# Fitting a nanobody to the bacterial protein KKG35_11820

How can a binder cover greasy side chains while satisfying the charges beside them? The site on the bacterial UPF0235 protein KKG35_11820 poses this problem: its helices carry hydrophobic F55, L59, A92 and V93 alongside charged K58 and E88, with R61 in an adjoining loop. All structures and binding effects here are computed predictions, not experimental findings.

Target sequence: MPYLSAGGDNAVLLEIYVQPKSSKNRVCGIHNRMLKIAITAPPVDGKANSQITAFLAKLFRVPKSAVTLVSGLQGRTKKVSVSGINLEQARAVLSTIL

Starting nanobody: QVQLAESGGGLVQPGGSLRLSCSASGGSFSNVYFGWYRQAPGKQRELVASIINSGKTFTNYADSVKGRFTISRDNVEKRVYLEMNNLKPEDTAVYYCNAMKNLDEYWGQGTQVTVSS

A model of the two together, with the target as the first chain:
């Protein structure tokens, strides 16, 4: 999983590619070694970023505060930190949907 | 589609124990991310514990219940359990079984747990 790496003792880093203006929020698979995520929000400032953090928090069953955009606030390519899970658990979660 | 039914709630004294059971039917039991949530009156629903099996079994707990509650699953009986020990008044809530498969969520009806003298 090239898009998934350790972010510390109990955290992971995700590299994602965001497809805005979709009919529903979902994981679309892998795009250019990134996790491709479709969201319904338009590509307008905080709305897309807020949907991404909420979506990932739901996916990993962590609080929204545990999900932080590290980079890519203005672009489709984003690096996201998720605390409260380790690499092995994050792989388990992603394996149920990929 | 997954159908969930909780049981095992009730009235218990502080320091007591309860075991909640959640039966899962109407779909595959494998590759499902199960959880227990609770909601006290006037509060937001919160995750209590979660369990996922994908090669290995992984569990997570809210800090407020860690060391007191244990989530488990029985693949033969298609049940998910929440063993609750050393119960406190602040554990009083409606407890919900949740299943997530392909990001679709399924909820049970809830079971009341009341911890009071």
């Amino acid at each position: 999983m090239p898009y998934l790496s350790a972010g510390g003792d109990n955290a992971v880093l995700l590299e994602i590619y965001v497809q805005p203006k979709s009919s529903k929020n979902r994981v679309c698979g892998i795009h250019n070694r990134m996790l491709k995520i479709a969201i319904t929000a338009p590509p307008v400032d905080g709305k897309a970023n807020s949907q991404i953090t909420a979506f990932l928090a739901k996916l990993f069953r962590v609080p929204k505060s545990a999900v932080t955009l590290v980079s890519g606030l203005q672009g489709r390519t984003k690096k996201v930190s998720v605390s409260g899970i380790n690499l092995e658990q994050a792989r388990a979660v992603l394996s149920t949907i990929l | 589609q997954v159908q969930l039914a909780e049981s095992g709630g009730g009235l218990v004294q502080p320091g007591g124990s309860l075991r909640l059971s959640c039966s899962a039917s109407g779909g595959s039991f494998s590759n499902v991310y199960f959880g227990w949530y609770r909601q006290a009156p006037g509060k937001q629903r919160e995750l209590v514990a979660s369990i996922i099996n994908s090669g290995k079994t992984f569990t997570n707990y809210a800090d407020s219940v860690k060391g007191r509650f244990t989530i488990s699953r029985d693949n033969v009986e298609k049940r998910v359990y929440l063993e609750m020990n050393n119960l406190k008044p602040e554990d009083t809530a409606v407890y919900y079984c949740n299943a997530m498969k392909n990001l679709d969520e399924y909820w049970g009806q809830g079971t009341q747990v009341t911890v009071s003298s």

Numbering runs sequentially along each chain, without an antibody scheme. Mutations are always in the nanobody, and each trial is compared with the template, the best design so far.

Initially, the nanobody's Y33, Y37, L47, N98 and M100 surround target R61. Its CDR2 loop lies against target residues between E88 and T96, while CDR3 reaches target V27, F55, K58 and L59.

## Trial 1: G35A + S50Y

Is G35A + S50Y predicted to bind better? No, comparably, so the template stays. Both enlarged side chains now rest against target R61, which they previously only grazed. However, binder M100 loses that contact and binder Y33 loses its hydrogen bond to the target's F60 backbone, perhaps cancelling the gain.

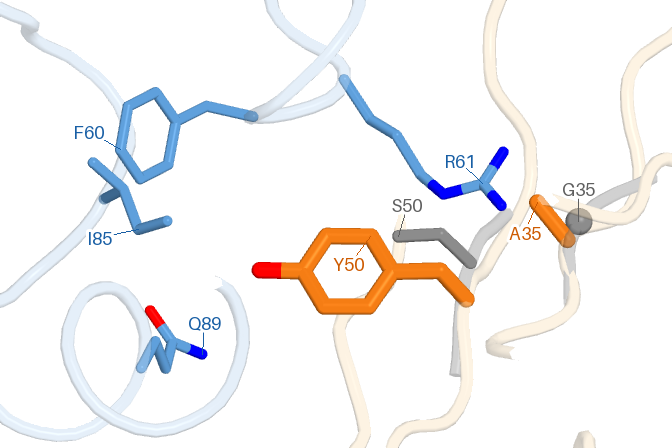
G35A + S50Y near target F60, R61 and Q89, with old side chains gray, new ones orange and target residues blue. In every panel, a dashed line is a polar contact in that particular model; the text counts only contacts that most of the models share.

## Trial 2: G35N + I52F

How would G35N + I52F fare? Likely far worse, with no reliable placement on the target. Binder G35 skims target R61, and binder I52 fits against target A92, V93 and T96. Either enlargement could crowd the interface.

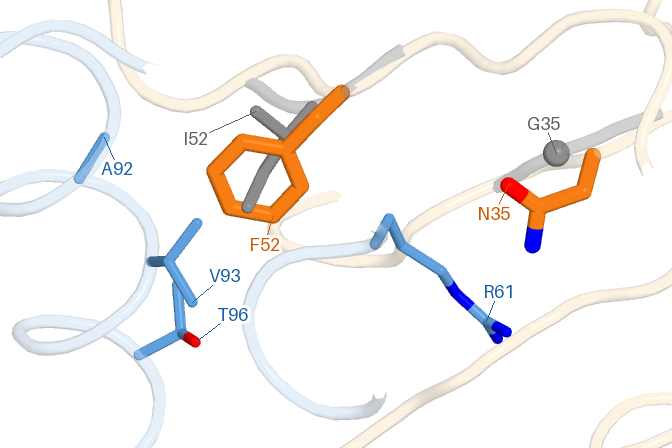
G35N + I52F near target R61, A92, V93 and T96.

## Trial 3: N31K + Y33V + N98T

Would N31K + Y33V + N98T improve the design? No, a large setback is predicted, and the docking becomes uncertain. Binder N31 only brushes target T96, but Y33 and N98 both hydrogen-bond to target R61. Valine also cannot replace the tyrosine's bond to the target's F60 backbone.

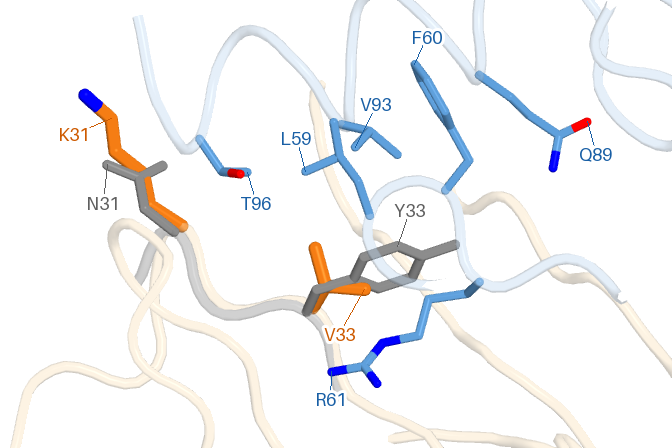
N31K and Y33V near target F60, R61 and T96.

## Trial 4: Y33I + N98K

Is Y33I + N98K the better predicted binder? No, it is far worse, without a dependable pose. Both mutations replace hydrogen-bonding partners of target R61, and lysine may additionally repel the arginine.

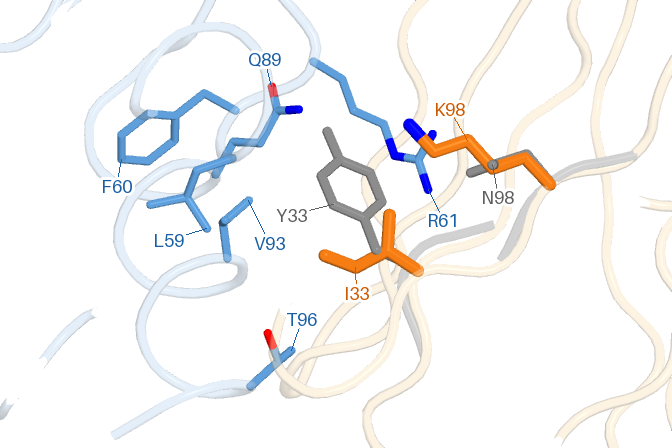
Y33I + N98K laid onto the template's pose near target F60, R61 and V93.

## Trial 5: Y33W + G35N

Where would Y33W + G35N stand against the template? Likely far below it, with no convincing complex. Tryptophan keeps an aromatic ring beside target R61 and V93 but lacks tyrosine's hydroxyl. G35N also features in an earlier setback, so the ring cannot be singled out.

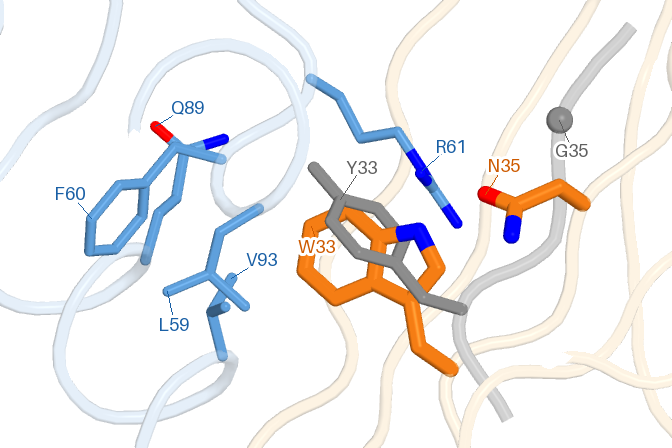
Y33W + G35N near target F60, R61 and V93.

## Trial 6: F58Y + M100L

Would switching to F58Y + M100L help? Yes, an improvement is predicted, and this becomes the template. Binder Y58 keeps the phenylalanine's contacts with target E88, Q89 and A92. Binder L100 retains methionine's contact with target R61 but not L59. A hydroxyl may suit the polar surroundings, though the contacts do not explain the gain.

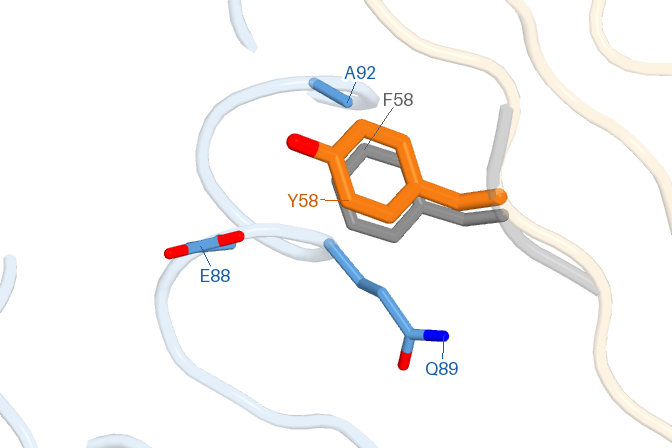
F58Y beside target E88, Q89 and A92.

## Trial 7: Y33V + F34Q + S54M

Is Y33V + F34Q + S54M expected to bind better? No, far worse, and its placement is unresolved. Valine again removes the tyrosine beside target R61, while methionine adds bulk against target A92. Binder F34 hardly reaches the target, so replacing it might instead disturb the nanobody's fold.

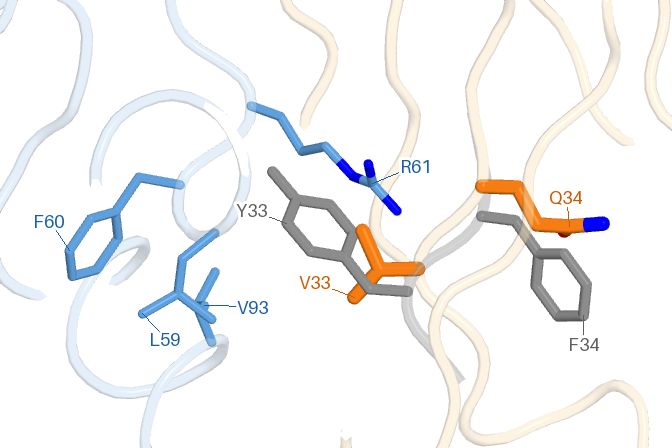
Y33V and F34Q near target F60, R61 and V93.

## Trial 8: Y33A + S54V + L103S

How would the nanobody do with Y33A + S54V + L103S? Likely far worse, with no trustworthy docking. Alanine removes the ring beside target R61, and valine adds a branch by target A92. Serine shortens a leucine that touches target R26, V27, F55, L59 and I97. Any of these could contribute.

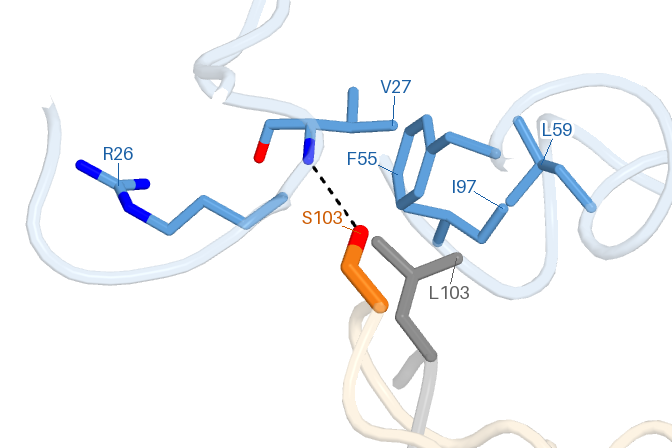
L103S near target R26, V27, F55, L59 and I97.

## Trial 9: I52F + L103I

Would I52F + L103I be a step forward? No, a large predicted setback, without a credible pose. Both positions stay hydrophobic but change shape, near target V93 and F55 respectively. This second setback involving I52F suggests, without proving, that a ring fits poorly there.

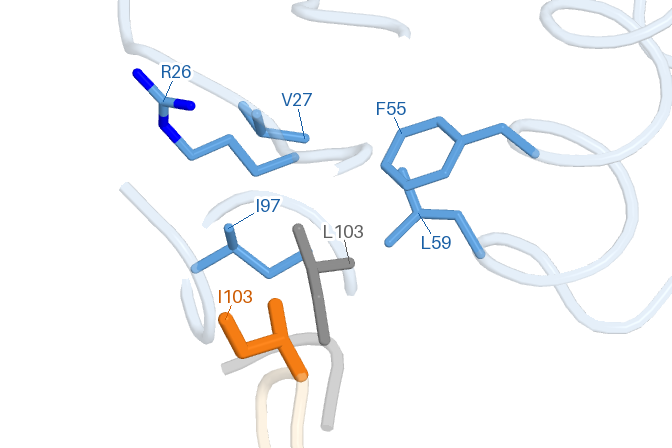
L103I near target V27, F55, L59 and I97.

## Trial 10: Y33N + K101W + L103D

Does Y33N + K101W + L103D make a better predicted binder? Yes, and it becomes the template. Binder N33 gives up tyrosine's packing and its bond to target F60, but hydrogen-bonds to target R61 through both side chain and backbone. Binder D103 trades leucine's hydrophobic contacts for a bond to the target's V27 backbone, still touching target R26. Binder W101, like the lysine, makes no lasting contact here.

Elsewhere, binder S54 bonds to target S95 and binder L100 reaches target K58 and L59, although binder E105 loses its salt bridge to target K58. Well-placed polar groups may outweigh the lost packing, but no mutation can take sole credit.

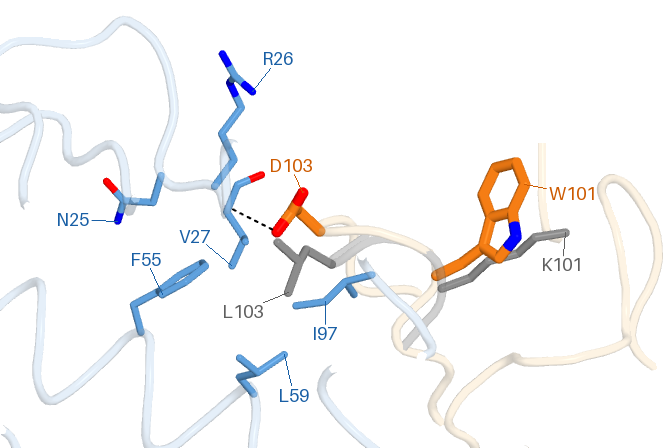
L103D and K101W near target R26, V27 and I97.

## Trial 11: S54D + N98E + L100F

How would S54D + N98E + L100F compare? Likely far worse, even though binder E98 forms a salt bridge with target R61 and binder E105 regains its own. Binder D54 loses the bond to target S95, and F100 loses target L59. The binder's Y37 bond to target R61 and K56 salt bridge to target E88 also vanish. The new charge pairs apparently cannot compensate.

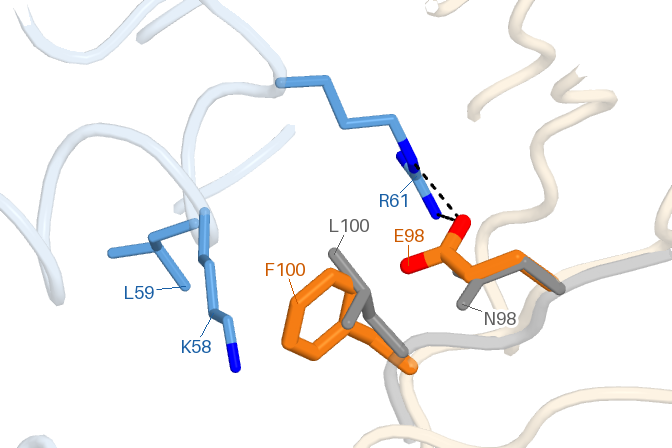
N98E and L100F beside target K58, L59 and R61.

## Trial 12: N33P + Y58K

Would adopting N33P + Y58K pay off? No, a large setback is expected, with the binding position left uncertain. Proline lacks both a backbone NH and a polar side chain to offer target R61. Lysine could pair with target E88, but sacrifices the ring lying on target E88 and A92.

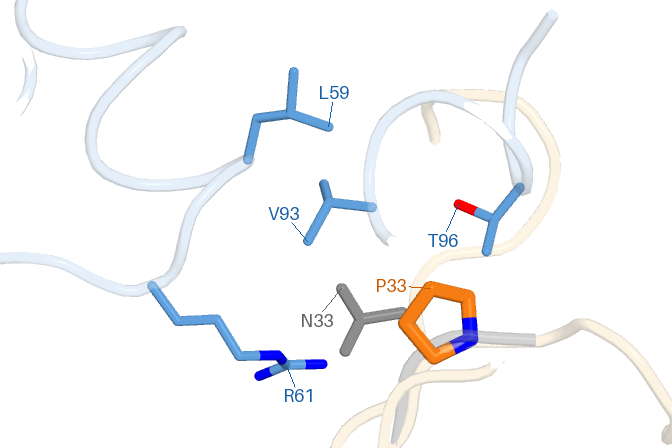
N33P laid onto the template's pose near target R61, V93 and T96.

## Trial 13: V32Y + F34V

Is V32Y + F34V predicted to be the stronger binder? Yes, and it becomes the template. Position 32 holds no persistent contact and position 34 only skims target R61, before and after, so the effect is probably indirect, perhaps a reshaping of CDR1.

Binder N33 now packs against target R61, I52 reaches target T96, and S54 shifts its hydrogen bond from target S95 to the A92 backbone. Binder D103 loses its bond to target V27, and D104 loses a salt bridge to target K24.

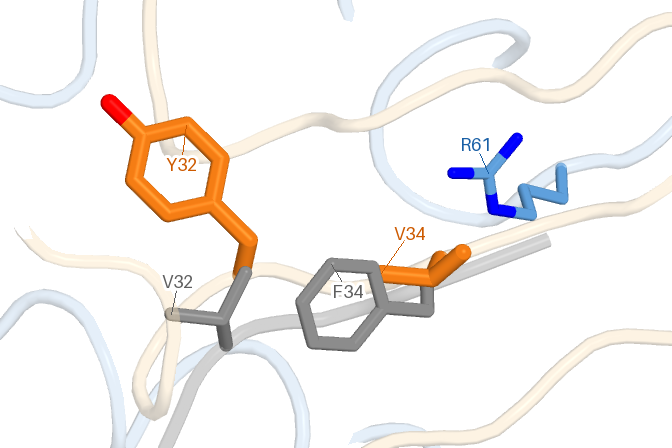
V32Y + F34V shown with target R61.

## Trial 14: N33D + T59G

How would a nanobody carrying N33D + T59G fare? Likely far worse, with no settled pose. Aspartate offers target R61 an opposite charge but lacks asparagine's side-chain hydrogen-bond donor. Binder T59 merely brushes target Q89, though glycine could loosen CDR2. The cause remains open.

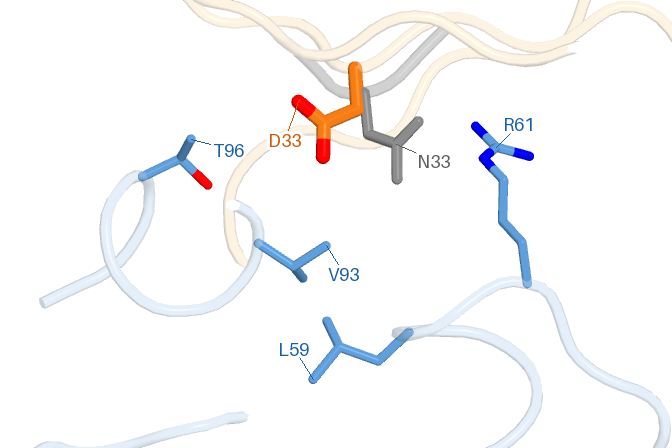
N33D laid onto the template's pose near target L59, R61 and T96.

## Trial 15: L100F + N102D

Would L100F + N102D improve on the template? No, it is a large predicted setback, and cannot be placed reliably. Phenylalanine may crowd leucine's spot among target K58, L59 and R61. Binder N102 touches target R26, V27 and I97 and hydrogen-bonds to the V27 backbone, a role aspartate may fill poorly.

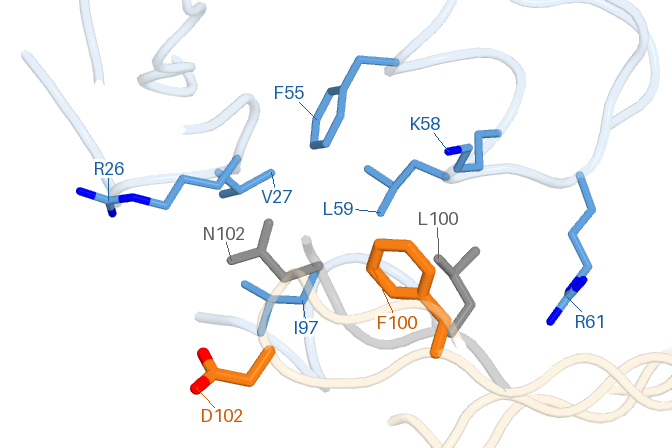
L100F + N102D laid onto the template's pose near target V27, K58, L59 and R61.

## Trial 16: N31Y + G35F + D103G

Is N31Y + G35F + D103G expected to be better? No, far worse, without a believable docking. Large rings replace small residues that just reach target T96 and R61, possibly causing clashes. Glycine also removes the side chain resting on target R26.

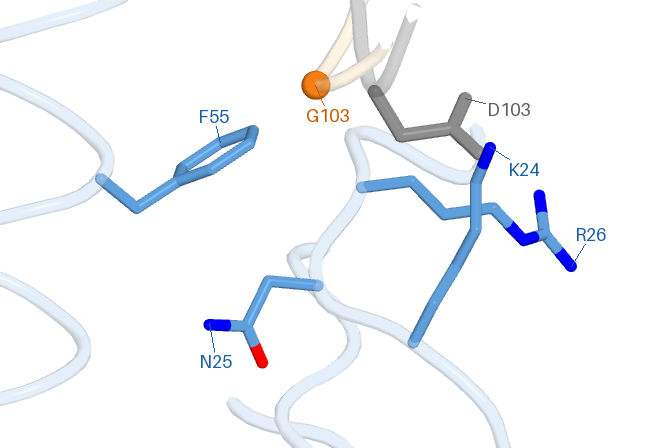
D103G near target K24, N25 and R26.

## Trial 17: G35R + N98D

What would G35R + N98D do to binding? Likely make it far worse, leaving the pose in doubt. Arginine brings bulk and like charge next to target R61, while aspartate replaces a neutral hydrogen-bonding partner of that residue. Of the replacements at position 35, only alanine appears in a design that holds level, suggesting limited room.

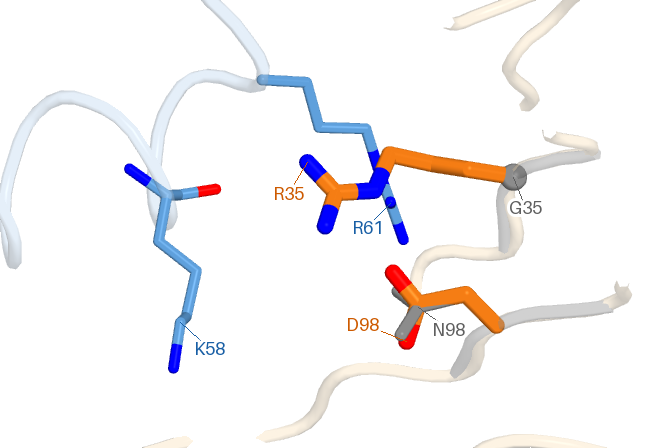
G35R + N98D laid onto the template's pose near target K58 and R61.

## Trial 18: Y58G + N98D + E105Q

Would moving to Y58G + N98D + E105Q help? No, a setback is predicted. Binder G58 loses target E88 and scarcely reaches target A92. Binder Q105 still touches target K58, but without a salt bridge. Binder D98 does form one with target R61, while N33 loses its side-chain bond there and turns toward target T96. As in trial 11, an acid at position 98 accompanies the loss of a neighbor's bond to the arginine.

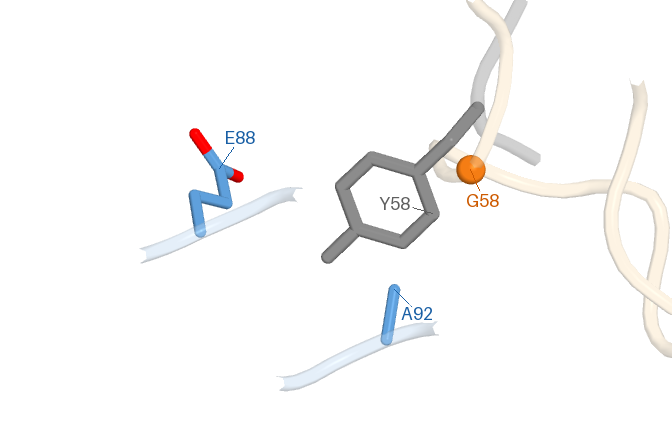
Y58G beside target E88 and A92.

## Trial 19: A99E + L100E

Is A99E + L100E predicted to bind more strongly? No, far worse. Binder E99, like alanine, only grazes target R61. Binder E100 exchanges leucine's packing on target K58, L59 and R61 for a salt bridge to target K58. Binder Y58 gains a bond to target E88, but N33, I52 and S54 all lose contacts. The new charges probably do not repay the lost hydrophobic cover.

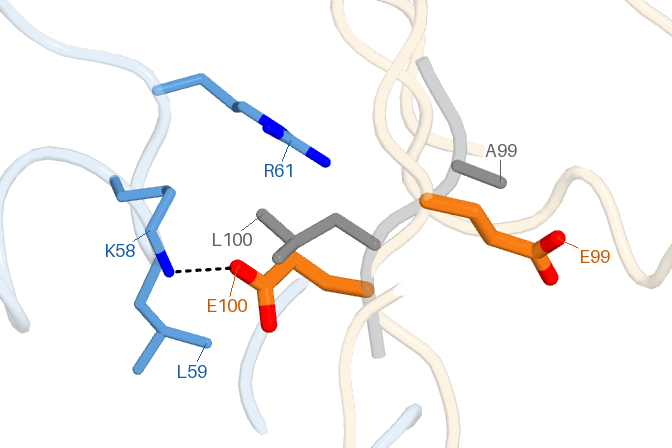
A99E + L100E near target K58, L59 and R61.

## The resulting design

The best design overall comes from trial 13 and carries V32Y + Y33N + F34V + F58Y + M100L + K101W + L103D. It is predicted to bind far better than the starting nanobody, with a confidently modelled interface. In this final model, binder W101 does engage the target, packing on T96 and I97 and hydrogen-bonding to the T96 backbone.

Final nanobody: QVQLAESGGGLVQPGGSLRLSCSASGGSFSNYNVGWYRQAPGKQRELVASIINSGKTYTNYADSVKGRFTISRDNVEKRVYLEMNNLKPEDTAVYYCNALWNDDEYWGQGTQVTVSS

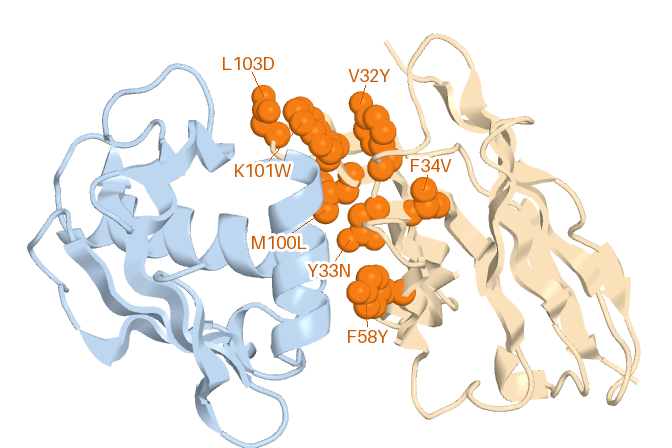
The whole final complex, with the target pale blue, the binder pale orange and side chains that differ from the start as orange spheres.

## What this target wants

The predictions favor surrounding target R61 with neutral hydrogen-bonding partners, binder N33, Y37 and N98, backed by packing from L47 and L100. Along the target's E88 to T96 stretch, they favor isoleucine at binder position 52, a small serine at 54 and tyrosine at 58. In CDR3, binder W101 and N102 cover target I97, N102 bonds to the target's V27 backbone, D103 rests on target R26, and E105 pairs with target K58.

Because every trial combines mutations, the cautions are inferences. The predictions disfavor large side chains at binder position 35, phenylalanine at 52 or 100, and losing the ring at 58. They also disfavor acids at 33, 98 or 100, even where one makes a salt bridge to the target.